User: The target is sex-regulated protein janus-A from Tenebrionidae: MSVIPQVADADIDPNGVFKYILIKLTCPNSDGKIEEKNIVRGYASCPYHSDINDKVTEELQNLKSAKTIRDWRTKVLGGGRINHDSEAKNIKVYGYSQGYGKADHEITVEILKKKYCDYNITWSDEGY
The starting binder is this nanobody: EVQLVESGGGVVQPGGSLRLSCAASGFTFSTNNMYWYRQAAGIERELIASILDDGDIDYVDSVKGRFTISRDNSENTMYLQMNSLRAEDTGLYYCASVVFDETPRRLRAEFYWGQGTLVTVSS

Predicted starting complex, target first:
């Protein structure tokens, strides 16, 4: 049974400038196969990139407690910032995490485009 | 060099019992999750029981109350006690484990499987 679709590809705040992280999620499933995907998480309530990872760990532990997933591993692939303007339908992905390094923002943009398909979404290697 | 070897299968009448064993080597047994799967003829393997390294145990509904999974970390062995066996329990029983490679730059996982032990429940 596939479990990866139960974890959202992207969960970010609807407006503002906030930190984000790009994470590789690996989940063994009940069919005896390994499922993997990259996920994006970013929240204004998280002053550090590591706080975002703590929230993701809590999200995954809640899913395990609910028996939605059985096991997982995560690897933070890097971080940055997101500027999300939902009224203008603009997202900019930029910067880096001092602790986790710079995420490949192009991967993040590809993920976000699937959820925000009517947006103008750009990325830059500049900033923090 | 991960090896999983099942034993204890055989022929039994409905209502009978069997105890399966899975001897493991080539990885740190106590820190890895262990699973029992079964495969009836013409059907995909199905998970029937799991025992995680933290002691969390789960069963599919069709075996709850009849099957008991356990592990002995000192002997690197997992067990499946099967009671009140039914004809639909007939199949090839596999033990499995997921082994993670957590090399700093990579996170990789693989399922490893035994060869299976045959359980036949027939009158």
């Amino acid at each position: 049974m596939s479990v990866i679709p139960q974890v959202a590809d992207a969960d970010i705040d609807p407006n503002g400038v906030f930190k984000y992280i790009l994470i590789k999620l690996t989940c063994p499933n009940s069919d005896g196969k390994i499922e993997e995907k990259n996920i994006v998480r970013g929240y204004a309530s998280c002053p550090y990139h590591s706080d975002i990872n703590d929230k993701v760990t809590e999200e995954l532990q809640n899913l395990k407690s609910a028996k939605t997933i059985r096991d997982w591993r995560t690897k933070v692939l890097g971080g940055g910032r997101i500027n999300h303007d939902s009224e203008a339908k603009n997202i900019k992905v930029y910067g880096y995490s001092q602790g986790y390094g710079k995420a490949d923002h192009e991967i993040t943009v590809e993920i976000l485009k699937k959820k925000y398909c009517d947006y103008n979404i750009t990325w830059s290697d500049e900033g923090y | 060099e991960v090896q999983l070897v099942e034993s204890g299968g055989g022929v039994v009448q409905p209502g009978g019992s069997l105890r399966l064993s899975c001897a493991a080597s080539g990885f740190t047994f106590s820190t890895n999750n262990m699973y029992w799967y079964r495969q009836a003829a013409g059907i995909e393997r199905e998970l029937i029981a799991s025992i995680l390294d933290d002691g969390d145990i789960d069963y599919v509904d069709s075996v709850k109350g009849r099957f008991t999974i356990s592990r002995d970390n000192s002997e690197n062995t997992m067990y499946l006690q099967m009671n009140s066996l039914r004809a639909e329990d007939t199949g090839l029983y596999y033990c499995a484990s997921v082994v993670f490679d957590e090399t700093p730059r990579r996170l990789r996982a693989e399922f490893y499987w035994g060869q299976g032990t045959l359980v036949t429940v027939s009158s």

Advisor: All structures and outcomes here are computed predictions, with no experiment behind them.

User: Numbering each chain sequentially, binder F100 in CDR3 packs against target T26, P28 and R73. How does F100->W fare against the start?

Advisor: It is predicted to fare better and becomes the best design so far. W100 keeps those contacts and adds target W72, probably because its larger ring covers more surface. Binder Y37 stops packing against target G32.

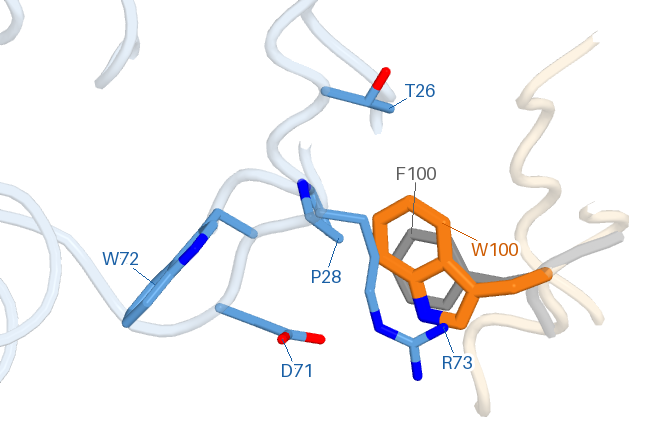
F100->W, with the old side chain gray, the new one orange, and target T26, P28, W72 and R73 blue. Each close-up shows one of several predicted models, with close polar atoms joined by dashes; some don't hold up in repeat predictions, and the text doesn't count them.

User: Binder F111 in CDR3 rests on target P28, G32, K33 and I34. Would you expect F111->K to alter the complex's stability?

Advisor: Yes, the complex is predicted to be greatly destabilised. No reliable pose emerges, but a flexible, charged lysine probably suits this largely nonpolar patch poorly.

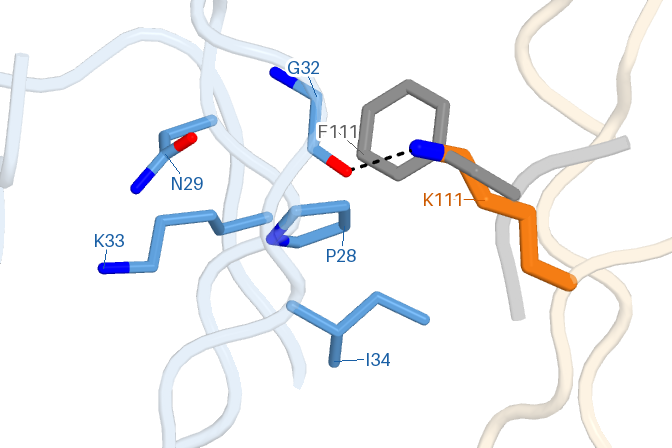
F111->K beside target P28, G32, K33 and I34.

User: Imagine F111->V on that same patch instead. How would affinity compare?

Advisor: Predicted affinity is far lower than for the best design so far, with no dependable placement. Valine is hydrophobic, but presumably too short to replace the ring.

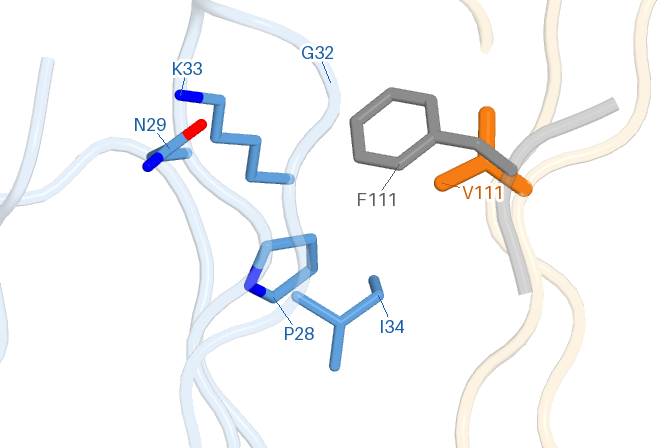
F111->V beside target P28, G32, K33 and I34.

User: Binder W100 covers target T26, P28, W72 and R73. Does W100->L make a weaker or stronger binder?

Advisor: A much weaker one, by prediction, and its contacts are uncertain. Leucine may lack the broad, flat face that phenylalanine and tryptophan offer.

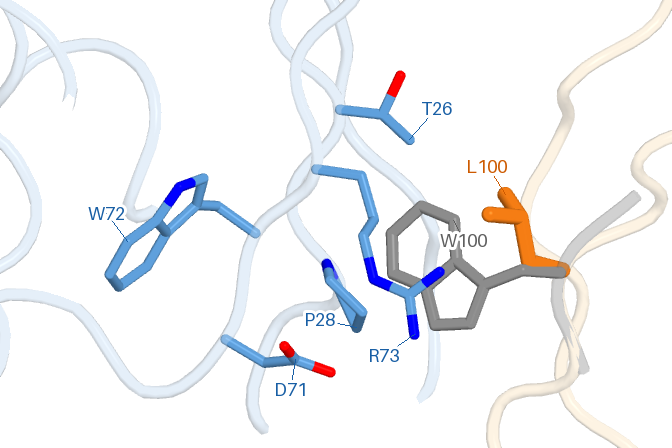
W100->L laid onto the earlier pose, near target T26, P28, W72 and R73.

User: Binder E102 in CDR3 forms a salt bridge with target R73. How would E102->L change the interaction?

Advisor: Little change is predicted, so E102 stays. Leucine packs against R73, which may offset losing the charge pair.

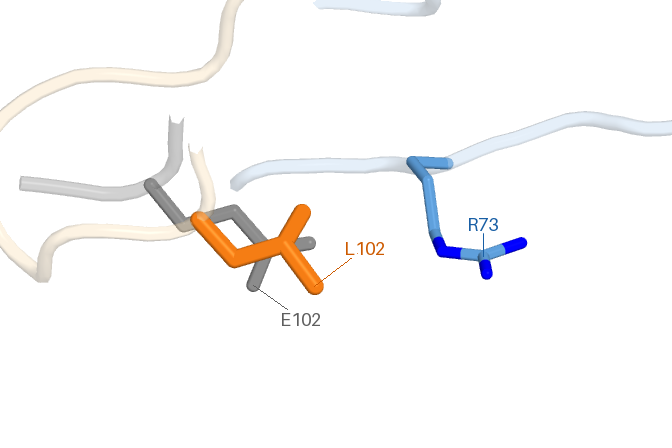
E102->L beside target R73.

User: How does F111->I fare, replacing the binder's ring on target P28 and G32 through I34?

Advisor: Far worse in the prediction, with no trustworthy pose. As with valine, a branched hydrophobic side chain seems unable to reproduce the ring's fit.

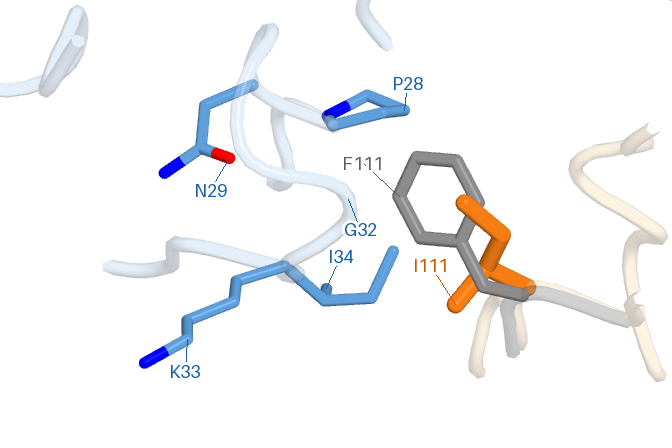
F111->I laid onto the earlier pose, near target P28, G32 and I34.

User: Binder A109 in CDR3 sits against target I34. Would A109->G affect the complex's stability?

Advisor: Predicted stability stays about the same, and A109 is retained. Glycine only grazes I34, but binder V98 now reaches it and binder Y37 packs against target G32 again, perhaps compensating.

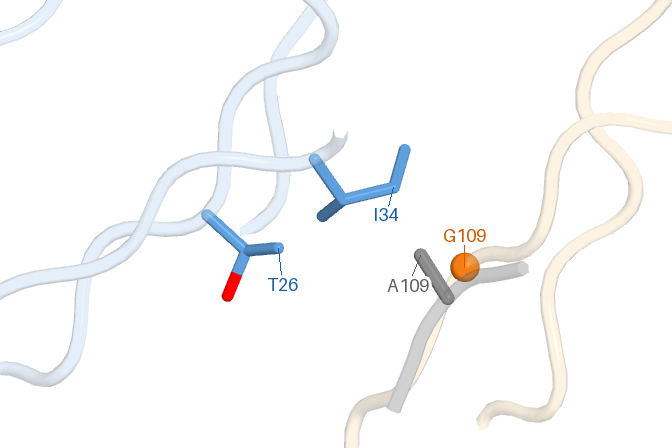
A109->G beside target T26 and I34.

User: Imagine W100->Y + E102->S + L107->S. Binder W100 covers the patch around target P28, and E102 pairs with target R73. L107, also in CDR3, has a backbone hydrogen bond to target K24 and lies against T26, R73, T74 and K75. How would affinity compare?

Advisor: Computed affinity is far lower, and the candidate has no reliable pose. Smaller side chains may remove too much CDR3 packing, though no single mutation can be blamed.

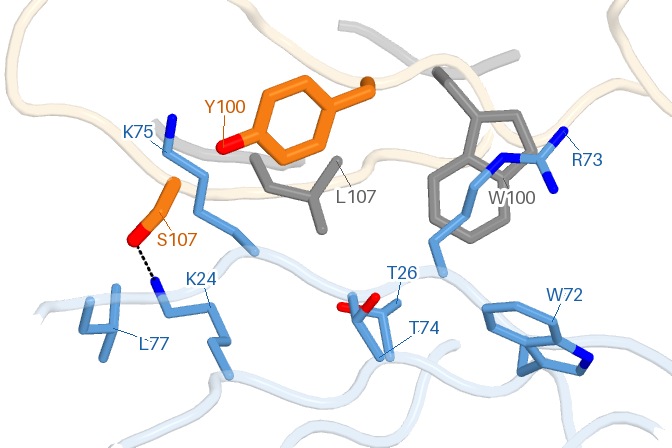
L107->S and W100->Y near target K24, T26, W72, R73 and K75.

User: Binder V98 in CDR3 touches target P28. Does V98->Y make binding weaker or stronger?

Advisor: Much weaker, the prediction says. Its contacts cannot be placed, but tyrosine may crowd a spot already shared with binder W100 and F111.

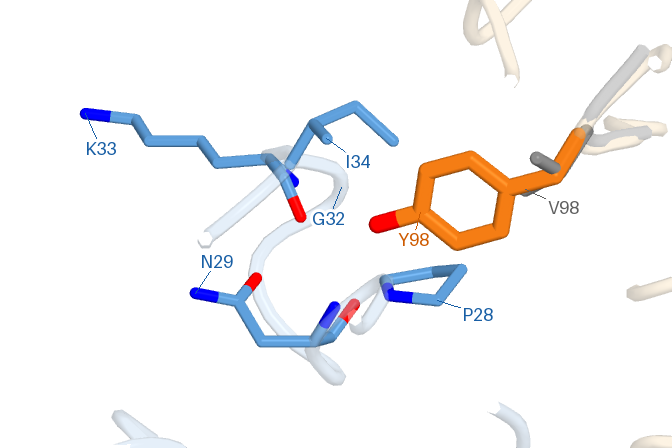
V98->Y laid onto the earlier pose, near target P28, N29 and I34.

User: Binder L52 in CDR2 only brushes target K64 and R70. How would L52->Y change the interaction?

Advisor: It is predicted to strengthen it, so Y52 joins W100 in the best design so far. Tyrosine packs against both residues, whose long side chains plausibly suit an aromatic ring. Binder D58 gains a salt bridge to target K67, while binder D54 loses its bridge to K64 and binder Y37 its hydrogen bond to target G32.

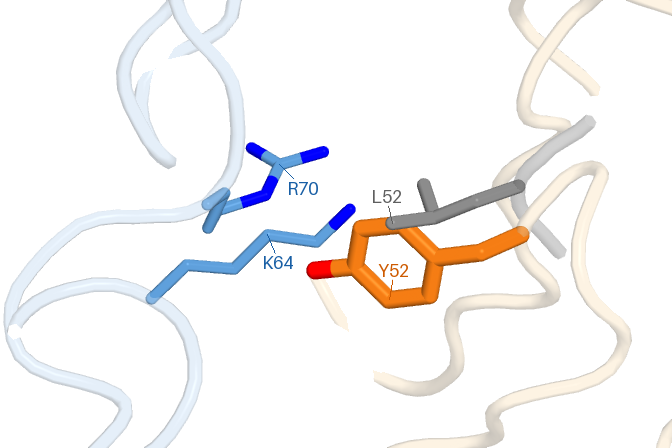
L52->Y beside target K64 and R70.

User: Binder N33 in CDR1 hydrogen-bonds to target D71, Y52 lies along target K64 and R70, and F111 covers target P28 and G32 through I34. How does N33->T + Y52->F + F111->E fare?

Advisor: It is predicted to fare far worse, without a credible pose. Losing F111 is a likely contributor given the other replacements there, but the mutations' effects cannot be separated.

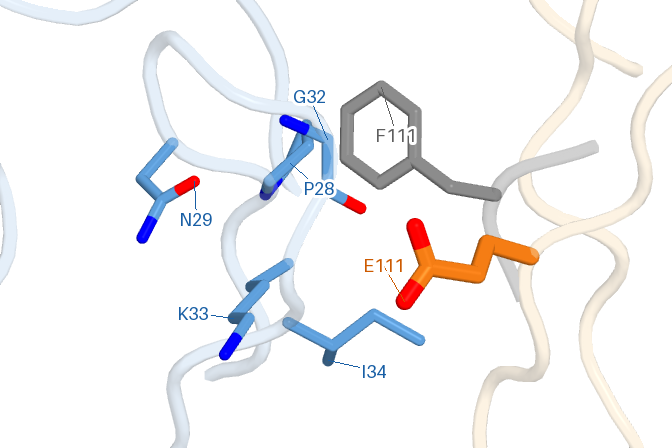
F111->E beside target P28, G32, K33 and I34.

User: Binder R105 in CDR3 skims target K75. Would Y52->F + R105->G + F111->V, which also changes those same two rings, alter stability?

Advisor: Yes, the modelled complex is greatly destabilised, and its geometry is uncertain. F111->V was very damaging alone and could explain this, so little can be inferred about the other mutations.

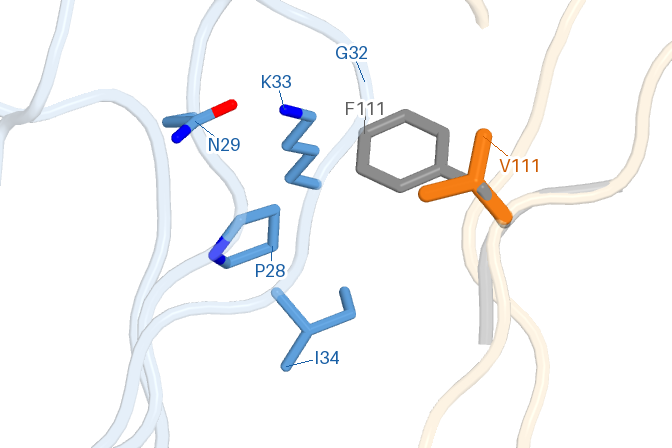
F111->V laid onto the earlier pose, near target P28, G32 and I34.

User: Binder R106 in CDR3 hardly reaches target K75. Imagine only R106->T: how would affinity compare?

Advisor: Predicted affinity is comparable, and the best design so far stands. Threonine is just as peripheral, which may explain the tolerance, although binder T103 gains a backbone hydrogen bond to K75.

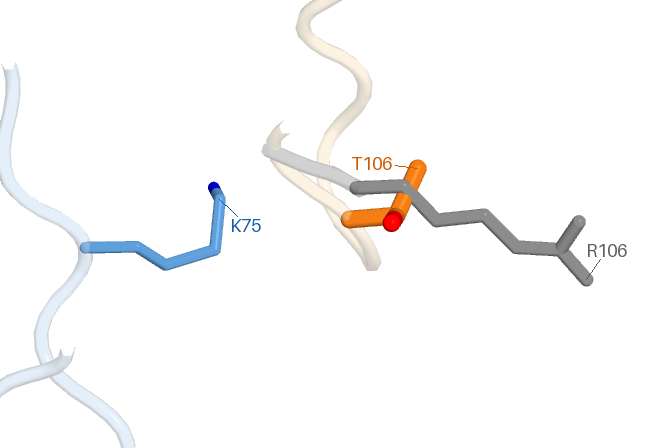
R106->T beside target K75.

User: Binder I57 in CDR2 grazes target K67. Does I57->T make a weaker or stronger binder?

Advisor: Neither: predicted binding is roughly equivalent, so this candidate is set aside. T57 makes a backbone hydrogen bond to K67 while binder D58 loses its salt bridge there, possibly an even trade.

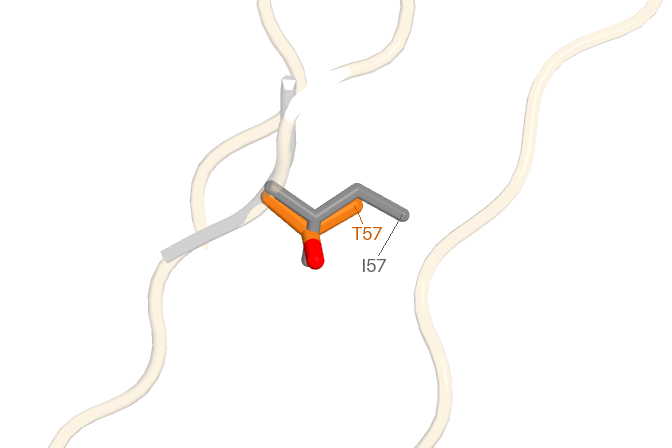
I57->T, with no target residue close enough to draw.

User: Binder E102 pairs with target R73, L107 contacts target K24, T26 and R73 through K75, and E110 brushes target I34. How would E102->D + L107->I + E110->K, all in CDR3, change the interaction?

Advisor: It is expected to stay much the same, and none is kept. D102 preserves the salt bridge, and K110 remains marginal. I107 loses target K24 and T26 but still packs along R73 through K75, which may be enough.

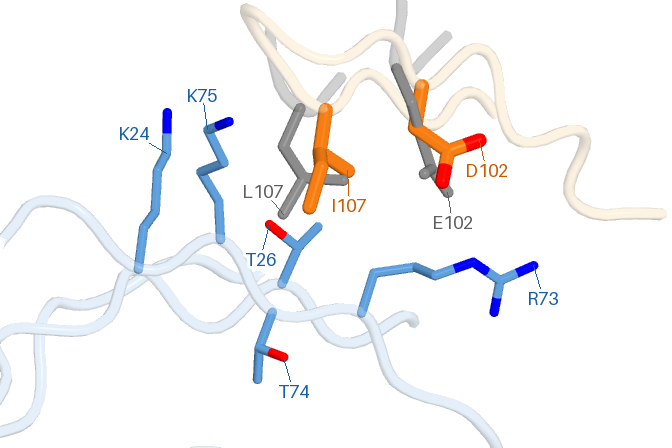
L107->I and E102->D near target K24, T26, R73, T74 and K75.

User: Binder I57 and R106 lightly touch target K67 and K75 respectively, while D101 in CDR3 has no consistent contact. How does I57->T + D101->Y + R106->T fare?

Advisor: It fares better in the prediction, and all three enter the best design so far. Neither T57 nor Y101 holds a steady contact, and T106 only skims K75. Elsewhere, binder Y35 hydrogen-bonds to target D71, binder W100 packs against D71, and binder D56 pairs with target R70, while binder L107 leaves target T26.

The benefit therefore looks indirect, perhaps through loop shape. Each threonine was neutral alone, but Y101 is never tried alone, so the gain could come from it or from the combination.

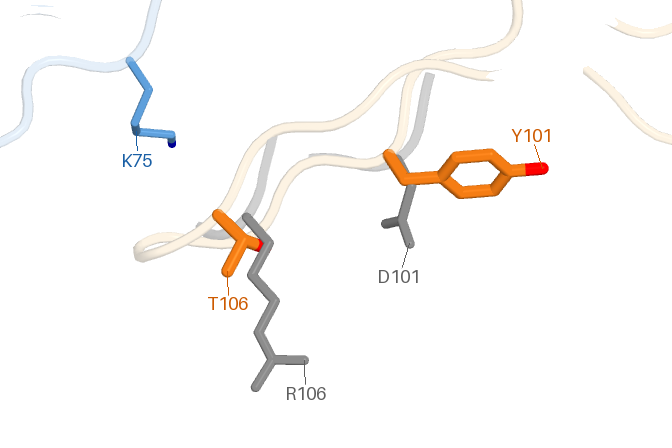
R106->T and D101->Y with target K75.

User: Binder V98 touches target P28, Y101 has no steady partner, and L107 contacts target K24 and R73 through K75. Would V98->L + Y101->D + L107->S affect stability?

Advisor: Yes, the complex is predicted to be greatly destabilised, with no dependable pose. Crowding at 98, reverting 101 and lost packing at 107 could each contribute.

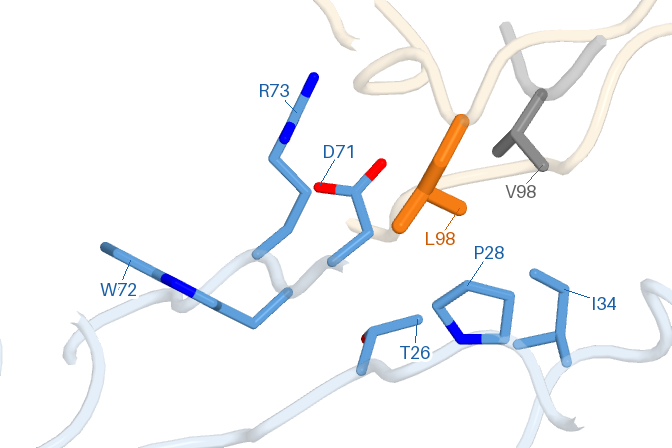
V98->L near target T26, P28, I34 and W72.

User: Which candidate ranks highest overall, and what does this target want?

Advisor: The one carrying L52->Y + I57->T + F100->W + D101->Y + R106->T: EVQLVESGGGVVQPGGSLRLSCAASGFTFSTNNMYWYRQAAGIERELIASIYDDGDTDYVDSVKGRFTISRDNSENTMYLQMNSLRAEDTGLYYCASVVWYETPRTLRAEFYWGQGTLVTVSS

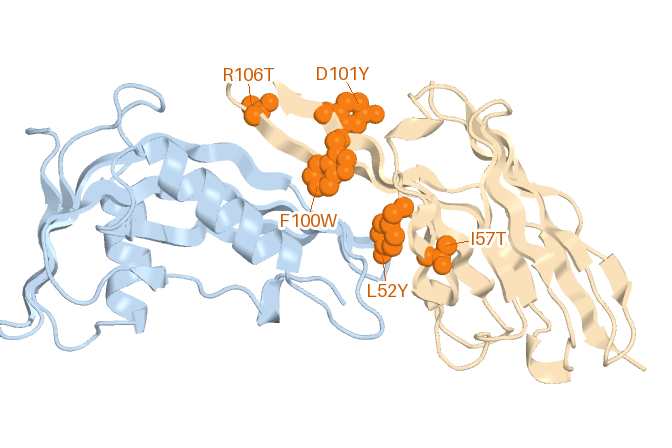
The final complex, with the target pale blue, the binder pale orange and side chains that differ from the start as orange spheres.

It ranks far above the start, and its predicted interface is moderately confident.

The predictions favor an aromatic CDR3 core around target P28: binder W100 reaching target T26 and D71 through R73, and binder F111 covering target G32 through I34, with a compact valine at binder 98. At binder 107, they appear to favor leucine or isoleucine along target R73 through K75, though that evidence comes only from combined mutations.

In CDR2, they favor tyrosine at 52, which in the final model packs against target R70 and hydrogen-bonds to its backbone. Binder D56 and D58 also pair with R70, and binder N33 and Y35 hydrogen-bond to target D71, although none of these four is tested alone. Binder T57, Y101 and T106 are favored as a set, while positions 102, 109 and 110 tolerate some change.

The predictions argue against non-aromatic residues at binder 100 or 111, extra bulk at 98 and, less certainly, serine at 107.